# A nanobody interface with a DUF4176 domain-containing protein

The starting design is a nanobody that sits across helices and neighbouring strands of its target, a DUF4176 domain-containing protein from Eubacteriales. All structures and outcomes here are computed from models of the interface, not measured.

Target sequence: MANIHFCPLGSIVILNDSDRKFVVMARGLNVRRHNKVFFFDYGGVPYPEGLTGDQMMYFNHNGIKKIVFRGYEDKDDKTIQDALNRFLAEHPNIERADAQNW

Starting nanobody: QVQLQESGGGLVQAGGSLRLSCAASGSKRNIIRGGWYRQAPGKQRELVAVILLILWYYADSVKGRFTISRDNAKNTVYLQMDSLRPEDTAVYYCNAEFLRGTLVEYWGQGTQVTVSS

Predicted structure:
């Protein structure tokens, strides 16, 4: 599996099925739904509202229509991105969510 | 200097529960990756569970019975072990990685878990 070039934290994106903007708040998530656990590339909150409750929007890299703003990147961001990609490579049987069927 | 201190091991009957703790000292930063590994006599060390940030993974042999978690205020990683079986008997090792320029890995010394029939 090819490495994911994750958007930096704080990136603002527009998703394929929406004209709303979301702020990337998390990268690499397990989300439980009933008796199944699904991996998502991202968790985000609406822009400009931010947190308005306890729910995030979960989405995958291939569900991003447009990156409106790329967040801050440095050596520490790269180290975390490498750790996330190492985790995915070490656990190739992890169940990923279908963008349309989760 | 970062040190990992494991606790919570012991002897328990099959079907019982134990909670292992792995407390990190000597670092002001949160654990980036925490893991539990185990080694039974005559066997290779195997991954039991890992937590990376908020992402987690379990070995198939422990899914549904074991839960990894963390408490950032205490810089501690836990392994809750329920429905224990004799085949869970092993020395359990804590592993943690911290961000110090790169990810730096540390290991605990291990704690014995013995599950009797």

Numbering is sequential along each chain and follows no antibody scheme. The binder's CDR2 spans the site, with L52 against the target's helical A83, L84 and F87, and I54, L55 and W56 reaching its strands. CDR1 meets target I80, while CDR3 lies along target D76, T79 and R86.

## CDR2 between helix and strand

Round 1 makes the swap Y57I, replacing a tyrosine that rests on target F87 and H91. Predicted binding is reduced. Isoleucine keeps both neighbours and reaches target I94, so the contacts do not explain the loss.

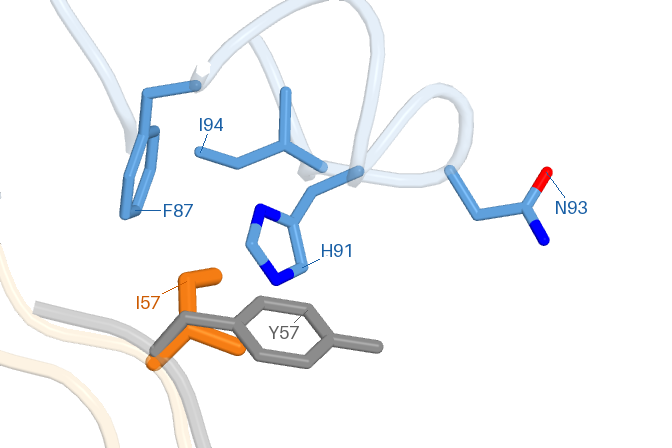
Y57I beside target F87, H91 and I94, with the old side chain gray, the new one orange and target residues blue. Only one of the repeated predictions is pictured each time, with dashes for its possible hydrogen bonds; a bond that most other predictions lack is treated as absent in the text.

Round 2, again from the start, tries W56Y. The tryptophan lies against target N30 and V37, with a backbone hydrogen bond to the former. Predicted affinity falls. Tyrosine preserves these contacts, but its smaller ring may cover the strands less fully.

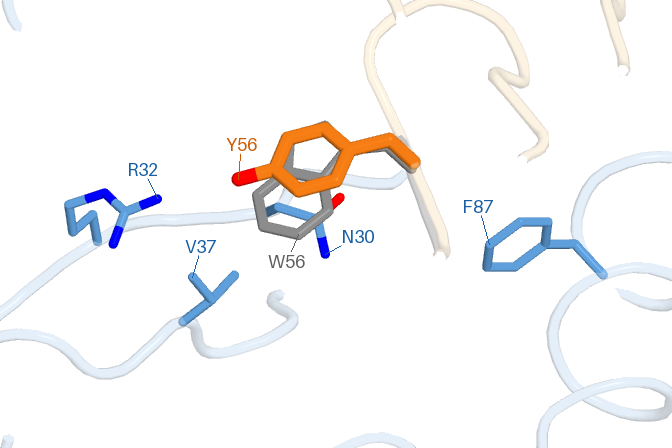
W56Y with target N30, R32, V37 and F87.

In round 3, I54K replaces an isoleucine touching target L29. Predicted binding is improved, and this variant becomes the current lead. Lysine keeps the contact and adds a backbone-to-backbone hydrogen bond with target N30. Losing the β-branched side chain may let the main chain settle against the strand, which would not require a positive charge.

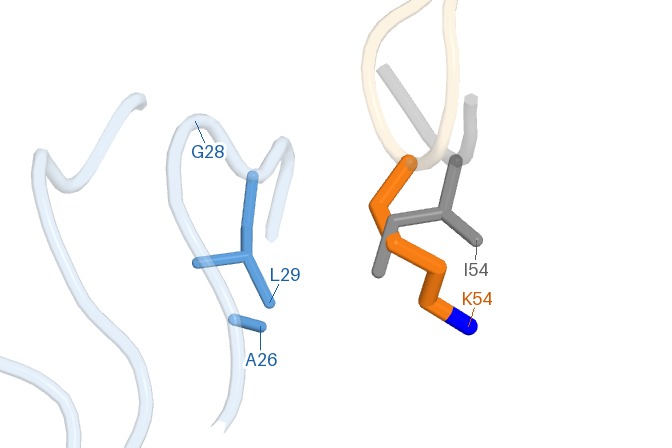
I54K with target A26, G28 and L29.

## Around target R86 and F87

Round 4 applies E97Y to a CDR3 glutamate that forms a salt bridge with target R86. The swap is predicted to weaken binding. Tyrosine finds no lasting partner, and the missing charge pair is the likely cost, even though binder R33 no longer sits near the like charge of target R86.

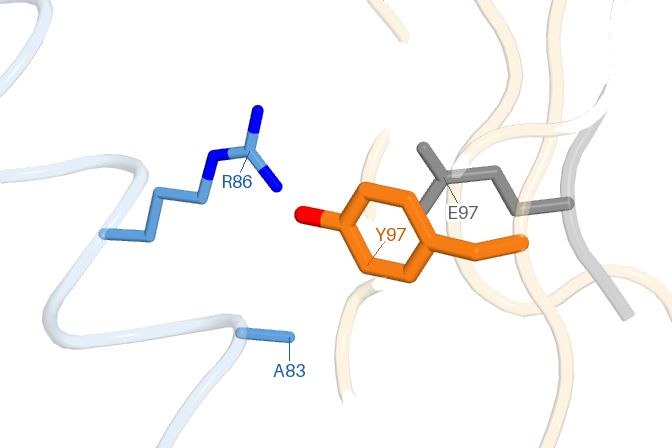
E97Y with target A83 and R86.

Round 5 combines R33Y, Y57N and G101H. The arginine is near target R86, the tyrosine rests on target F87 and H91, and the glycine grazes target T79. Predicted binding is essentially unchanged, so the current lead stays. Binder Y33 meets target F87, binder N57 hydrogen-bonds to target H91 and N93, and the new histidine makes no persistent contact. Losses may offset the gains, since binder L55 leaves target G28 and L29.

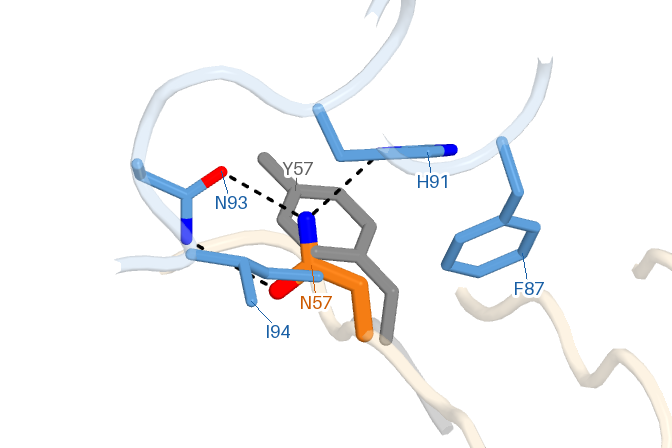
Y57N with target F87, H91, N93 and I94.

Round 6 tests L55Y, at a leucine nestled among target G28, L29, F39 and F87. Predicted affinity falls sharply. The nanobody can no longer be placed reliably, which suggests that this largely nonpolar recess cannot accommodate a bulkier, hydroxyl-bearing ring.

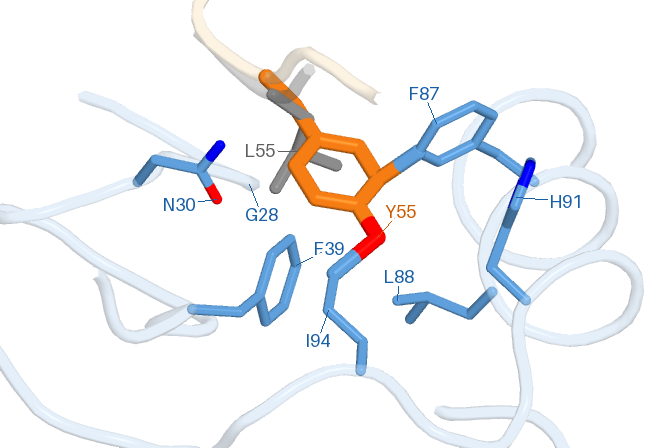
L55Y with target G28, F39, F87 and L88.

## CDR2 and CDR3 along the helical face

Round 7 joins W56Y to L99V and L103I. The tryptophan covers target N30 and V37, both leucines touch target T79, and binder L99 also meets target D76. The variant is expected to be a much weaker binder. Those contacts survive, and the backbone of binder G101 gains hydrogen bonds to target D76 and T79. W56Y probably contributes, given round 2, but the contacts leave the size of the drop unexplained.

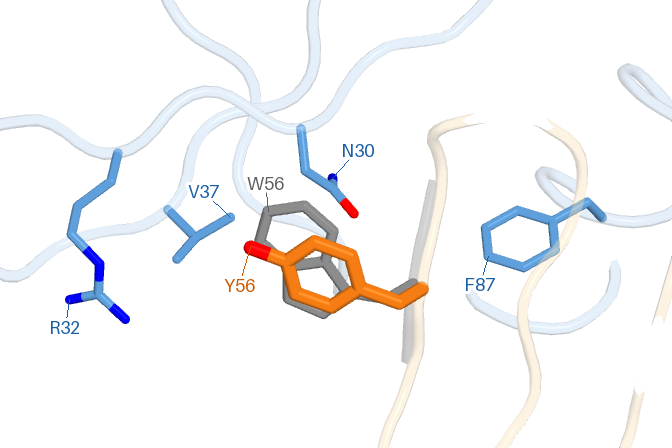
W56Y beside target N30, R32, V37 and F87.

With Y57S, round 8 returns to the tyrosine on target F87 and H91. Predicted affinity rises, and S57 joins K54 in the current lead. Serine gives up target F87 but touches and hydrogen-bonds to target H91. A small polar group may suit this histidine better than hydrophobic bulk does.

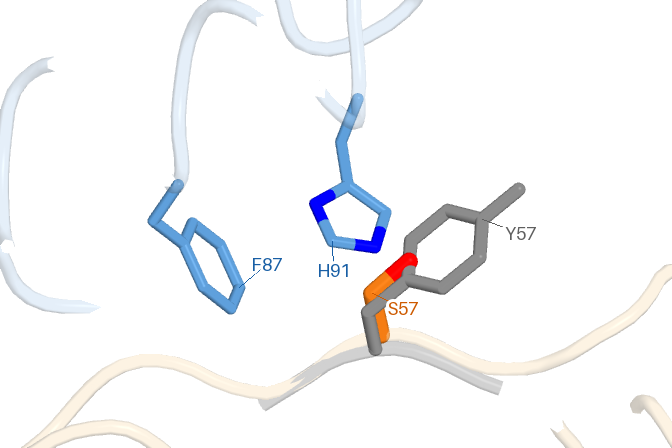
Y57S with target F87 and H91.

Round 9 makes L53M, S57G and G101S. The leucine contacts target L84, the serine bonds to target H91, and the glycine skims target K75 and T79. Predicted binding is greatly reduced. Methionine reaches target I80 while binder I32 loses it, G57 only brushes the target, and S101 adds no contact. Loss of the hydroxyl at position 57 may matter, although no swap is isolated here.

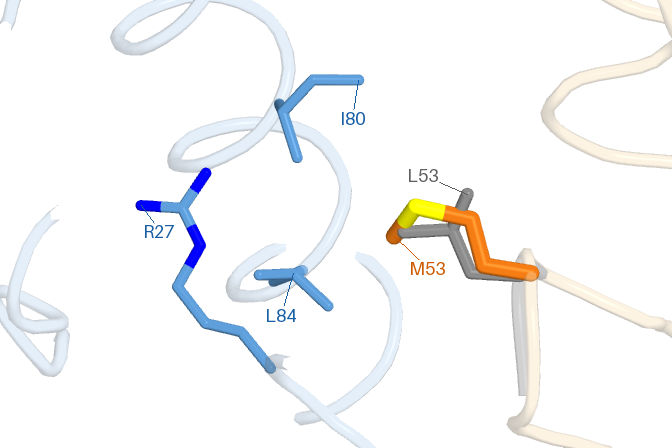
L53M with target R27, I80 and L84.

## The CDR1 rim and the CDR2 core

Round 10 introduces N30P at the binder's own N30, which has no stable target contact. Predicted affinity stays about level, and the swap is not kept. Proline is equally detached, which probably explains the tolerance.

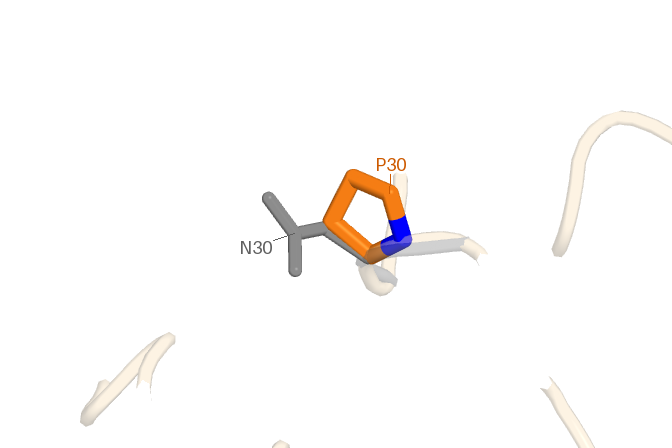
Binder N30P, with no target residue near enough to draw.

Round 11 brings together V50N, S57K and G101I. The valine leans on target F87, the serine bonds to target H91, and the glycine lightly touches target K75 and T79. Predicted affinity is far lower. No dependable bound arrangement emerges, so the cause is uncertain. A polar amide beside the phenylalanine, or added bulk at either small residue, could be responsible.

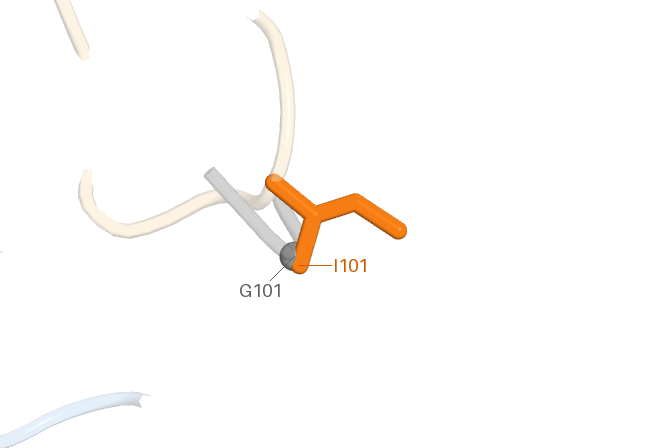
G101I in the variant laid onto the earlier design's pose, with no target residue near enough to draw.

In round 12, R29N replaces a binder arginine that just reaches target D76. Predicted binding is about the same, and the current lead stands. Asparagine loses that glancing contact, which apparently contributes little.

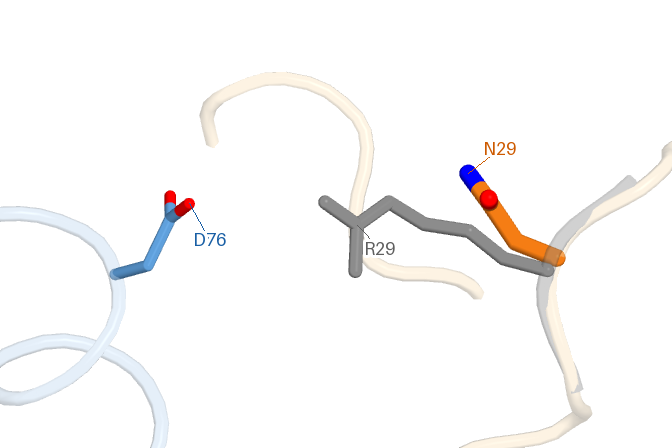
R29N with target D76.

Round 13 combines V50K, L55Y and L103I, at residues that respectively meet target F87, the recess by target F39, and target T79. Together they are predicted to weaken binding severely. The complex again has no trustworthy pose. L55Y could suffice, as in round 6, and a charge beside target F87 may add to the cost.

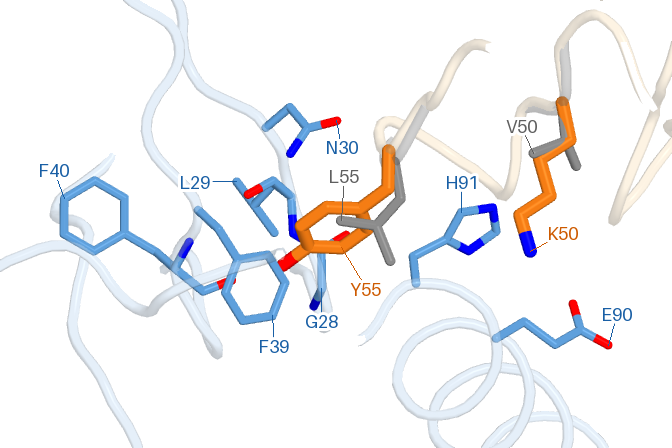
L55Y and V50K in the variant laid onto the earlier design's pose, with target G28, L29, F39, E90 and H91.

## The strand edge and its neighbours

Round 14 makes N30P, K54N and Y58E. Of the old residues, only the lysine steadily engages the target, touching its L29 and bonding to the backbone of its N30. Predicted affinity is higher, and all three swaps enter the current lead. Binder N54 keeps the same interactions, while P30 and E58 make no lasting contact, so the contacts do not account for the gain. N30P alone is neutral, which points tentatively to the other swaps or to the combination.

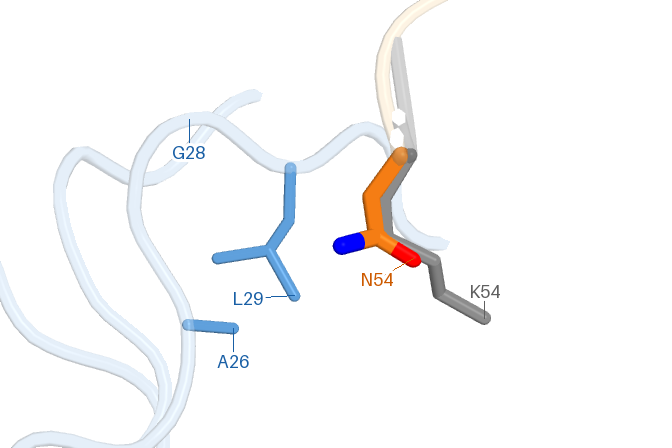
K54N with target A26, G28 and L29.

Round 15 tries L52M, W56T and S57N. The leucine sits on target A83, L84 and F87, the tryptophan on target N30 and V37, and the serine against target H91, now without a hydrogen bond. Predicted binding is much reduced. Methionine keeps the leucine's partners and asparagine bonds to target H91, but threonine loses target V37 and the backbone bond to target N30. That loosened hold on the strands is the likeliest cause, though it is not tested alone.

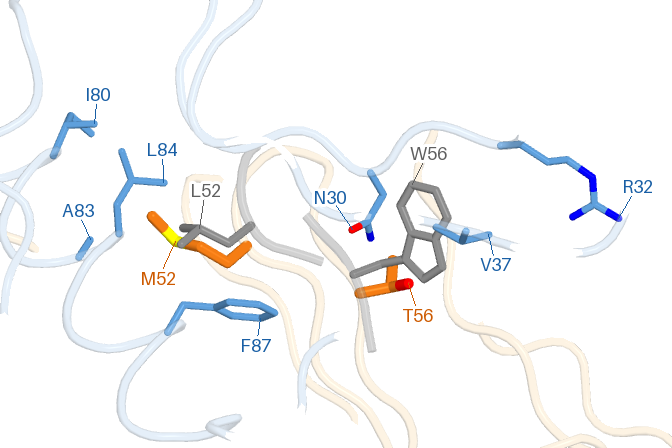
L52M and W56T with target N30, V37, A83, L84 and F87.

Round 16 applies L52I, N54D and L55K, where the old residues respectively cover target A83, L84 and F87, pair with the target strand, and fill the recess. Predicted affinity falls steeply. No reliable placement results. Burying a lysine among nonpolar groups is a plausible cause, but the other swaps may share in it.

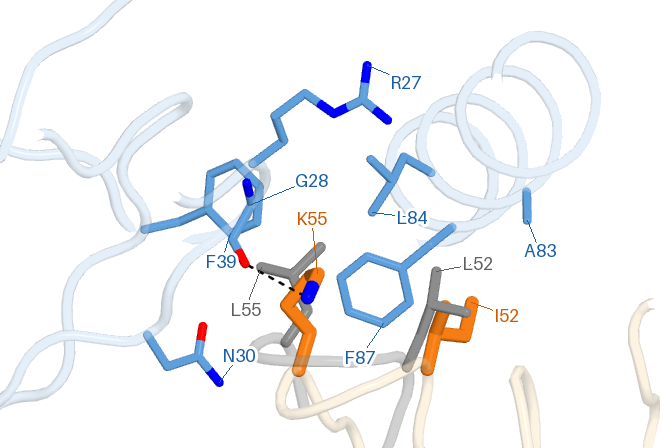
L55K and L52I with target G28, F39, A83, L84 and F87.

## The interface as a whole

The best design is that of round 14, which differs from the start by N30P, I54N, Y57S and Y58E. It is expected to be a far stronger binder, and its interface is modelled with confidence.

Final nanobody: QVQLQESGGGLVQAGGSLRLSCAASGSKRPIIRGGWYRQAPGKQRELVAVILLNLWSEADSVKGRFTISRDNAKNTVYLQMDSLRPEDTAVYYCNAEFLRGTLVEYWGQGTQVTVSS

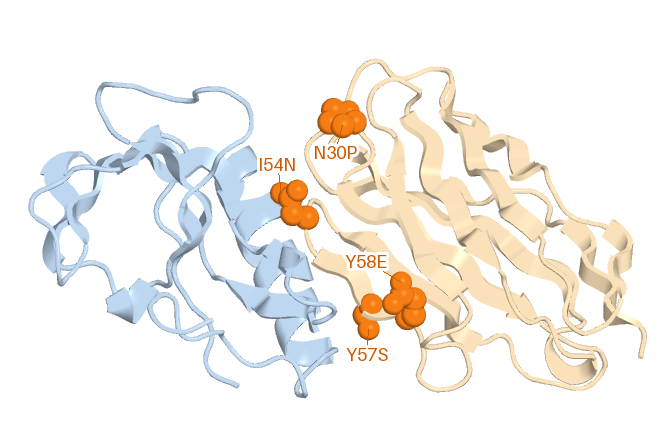
The whole final complex, with the target pale blue, the binder pale orange and side chains that differ from the start as orange spheres.

The predictions favor a hydrophobic CDR2 core, with V50 and L52 against target F87, leucine at binder position 55 in the recess, and tryptophan at 56 over target N30 and V37. Beside this core, they favor a residue at 54 that allows backbone pairing with the target strand, as lysine and asparagine do, and a small polar serine at 57 next to target H91.

Binder I32, L99 and L103 supply nonpolar cover around target T79 and I80, though none is tested alone. Binder E97 is worth keeping, although its early salt bridge is not among the final design's main contacts. Binder positions 29 and 30 tolerate the swaps tried.

The clearest things to avoid in the binder are tyrosine at 55, a smaller side chain at 56, isoleucine at 57 and tyrosine at 97. On the weaker evidence of combined swaps, the predictions also disfavor polar or charged residues at 50 and a charge at 55.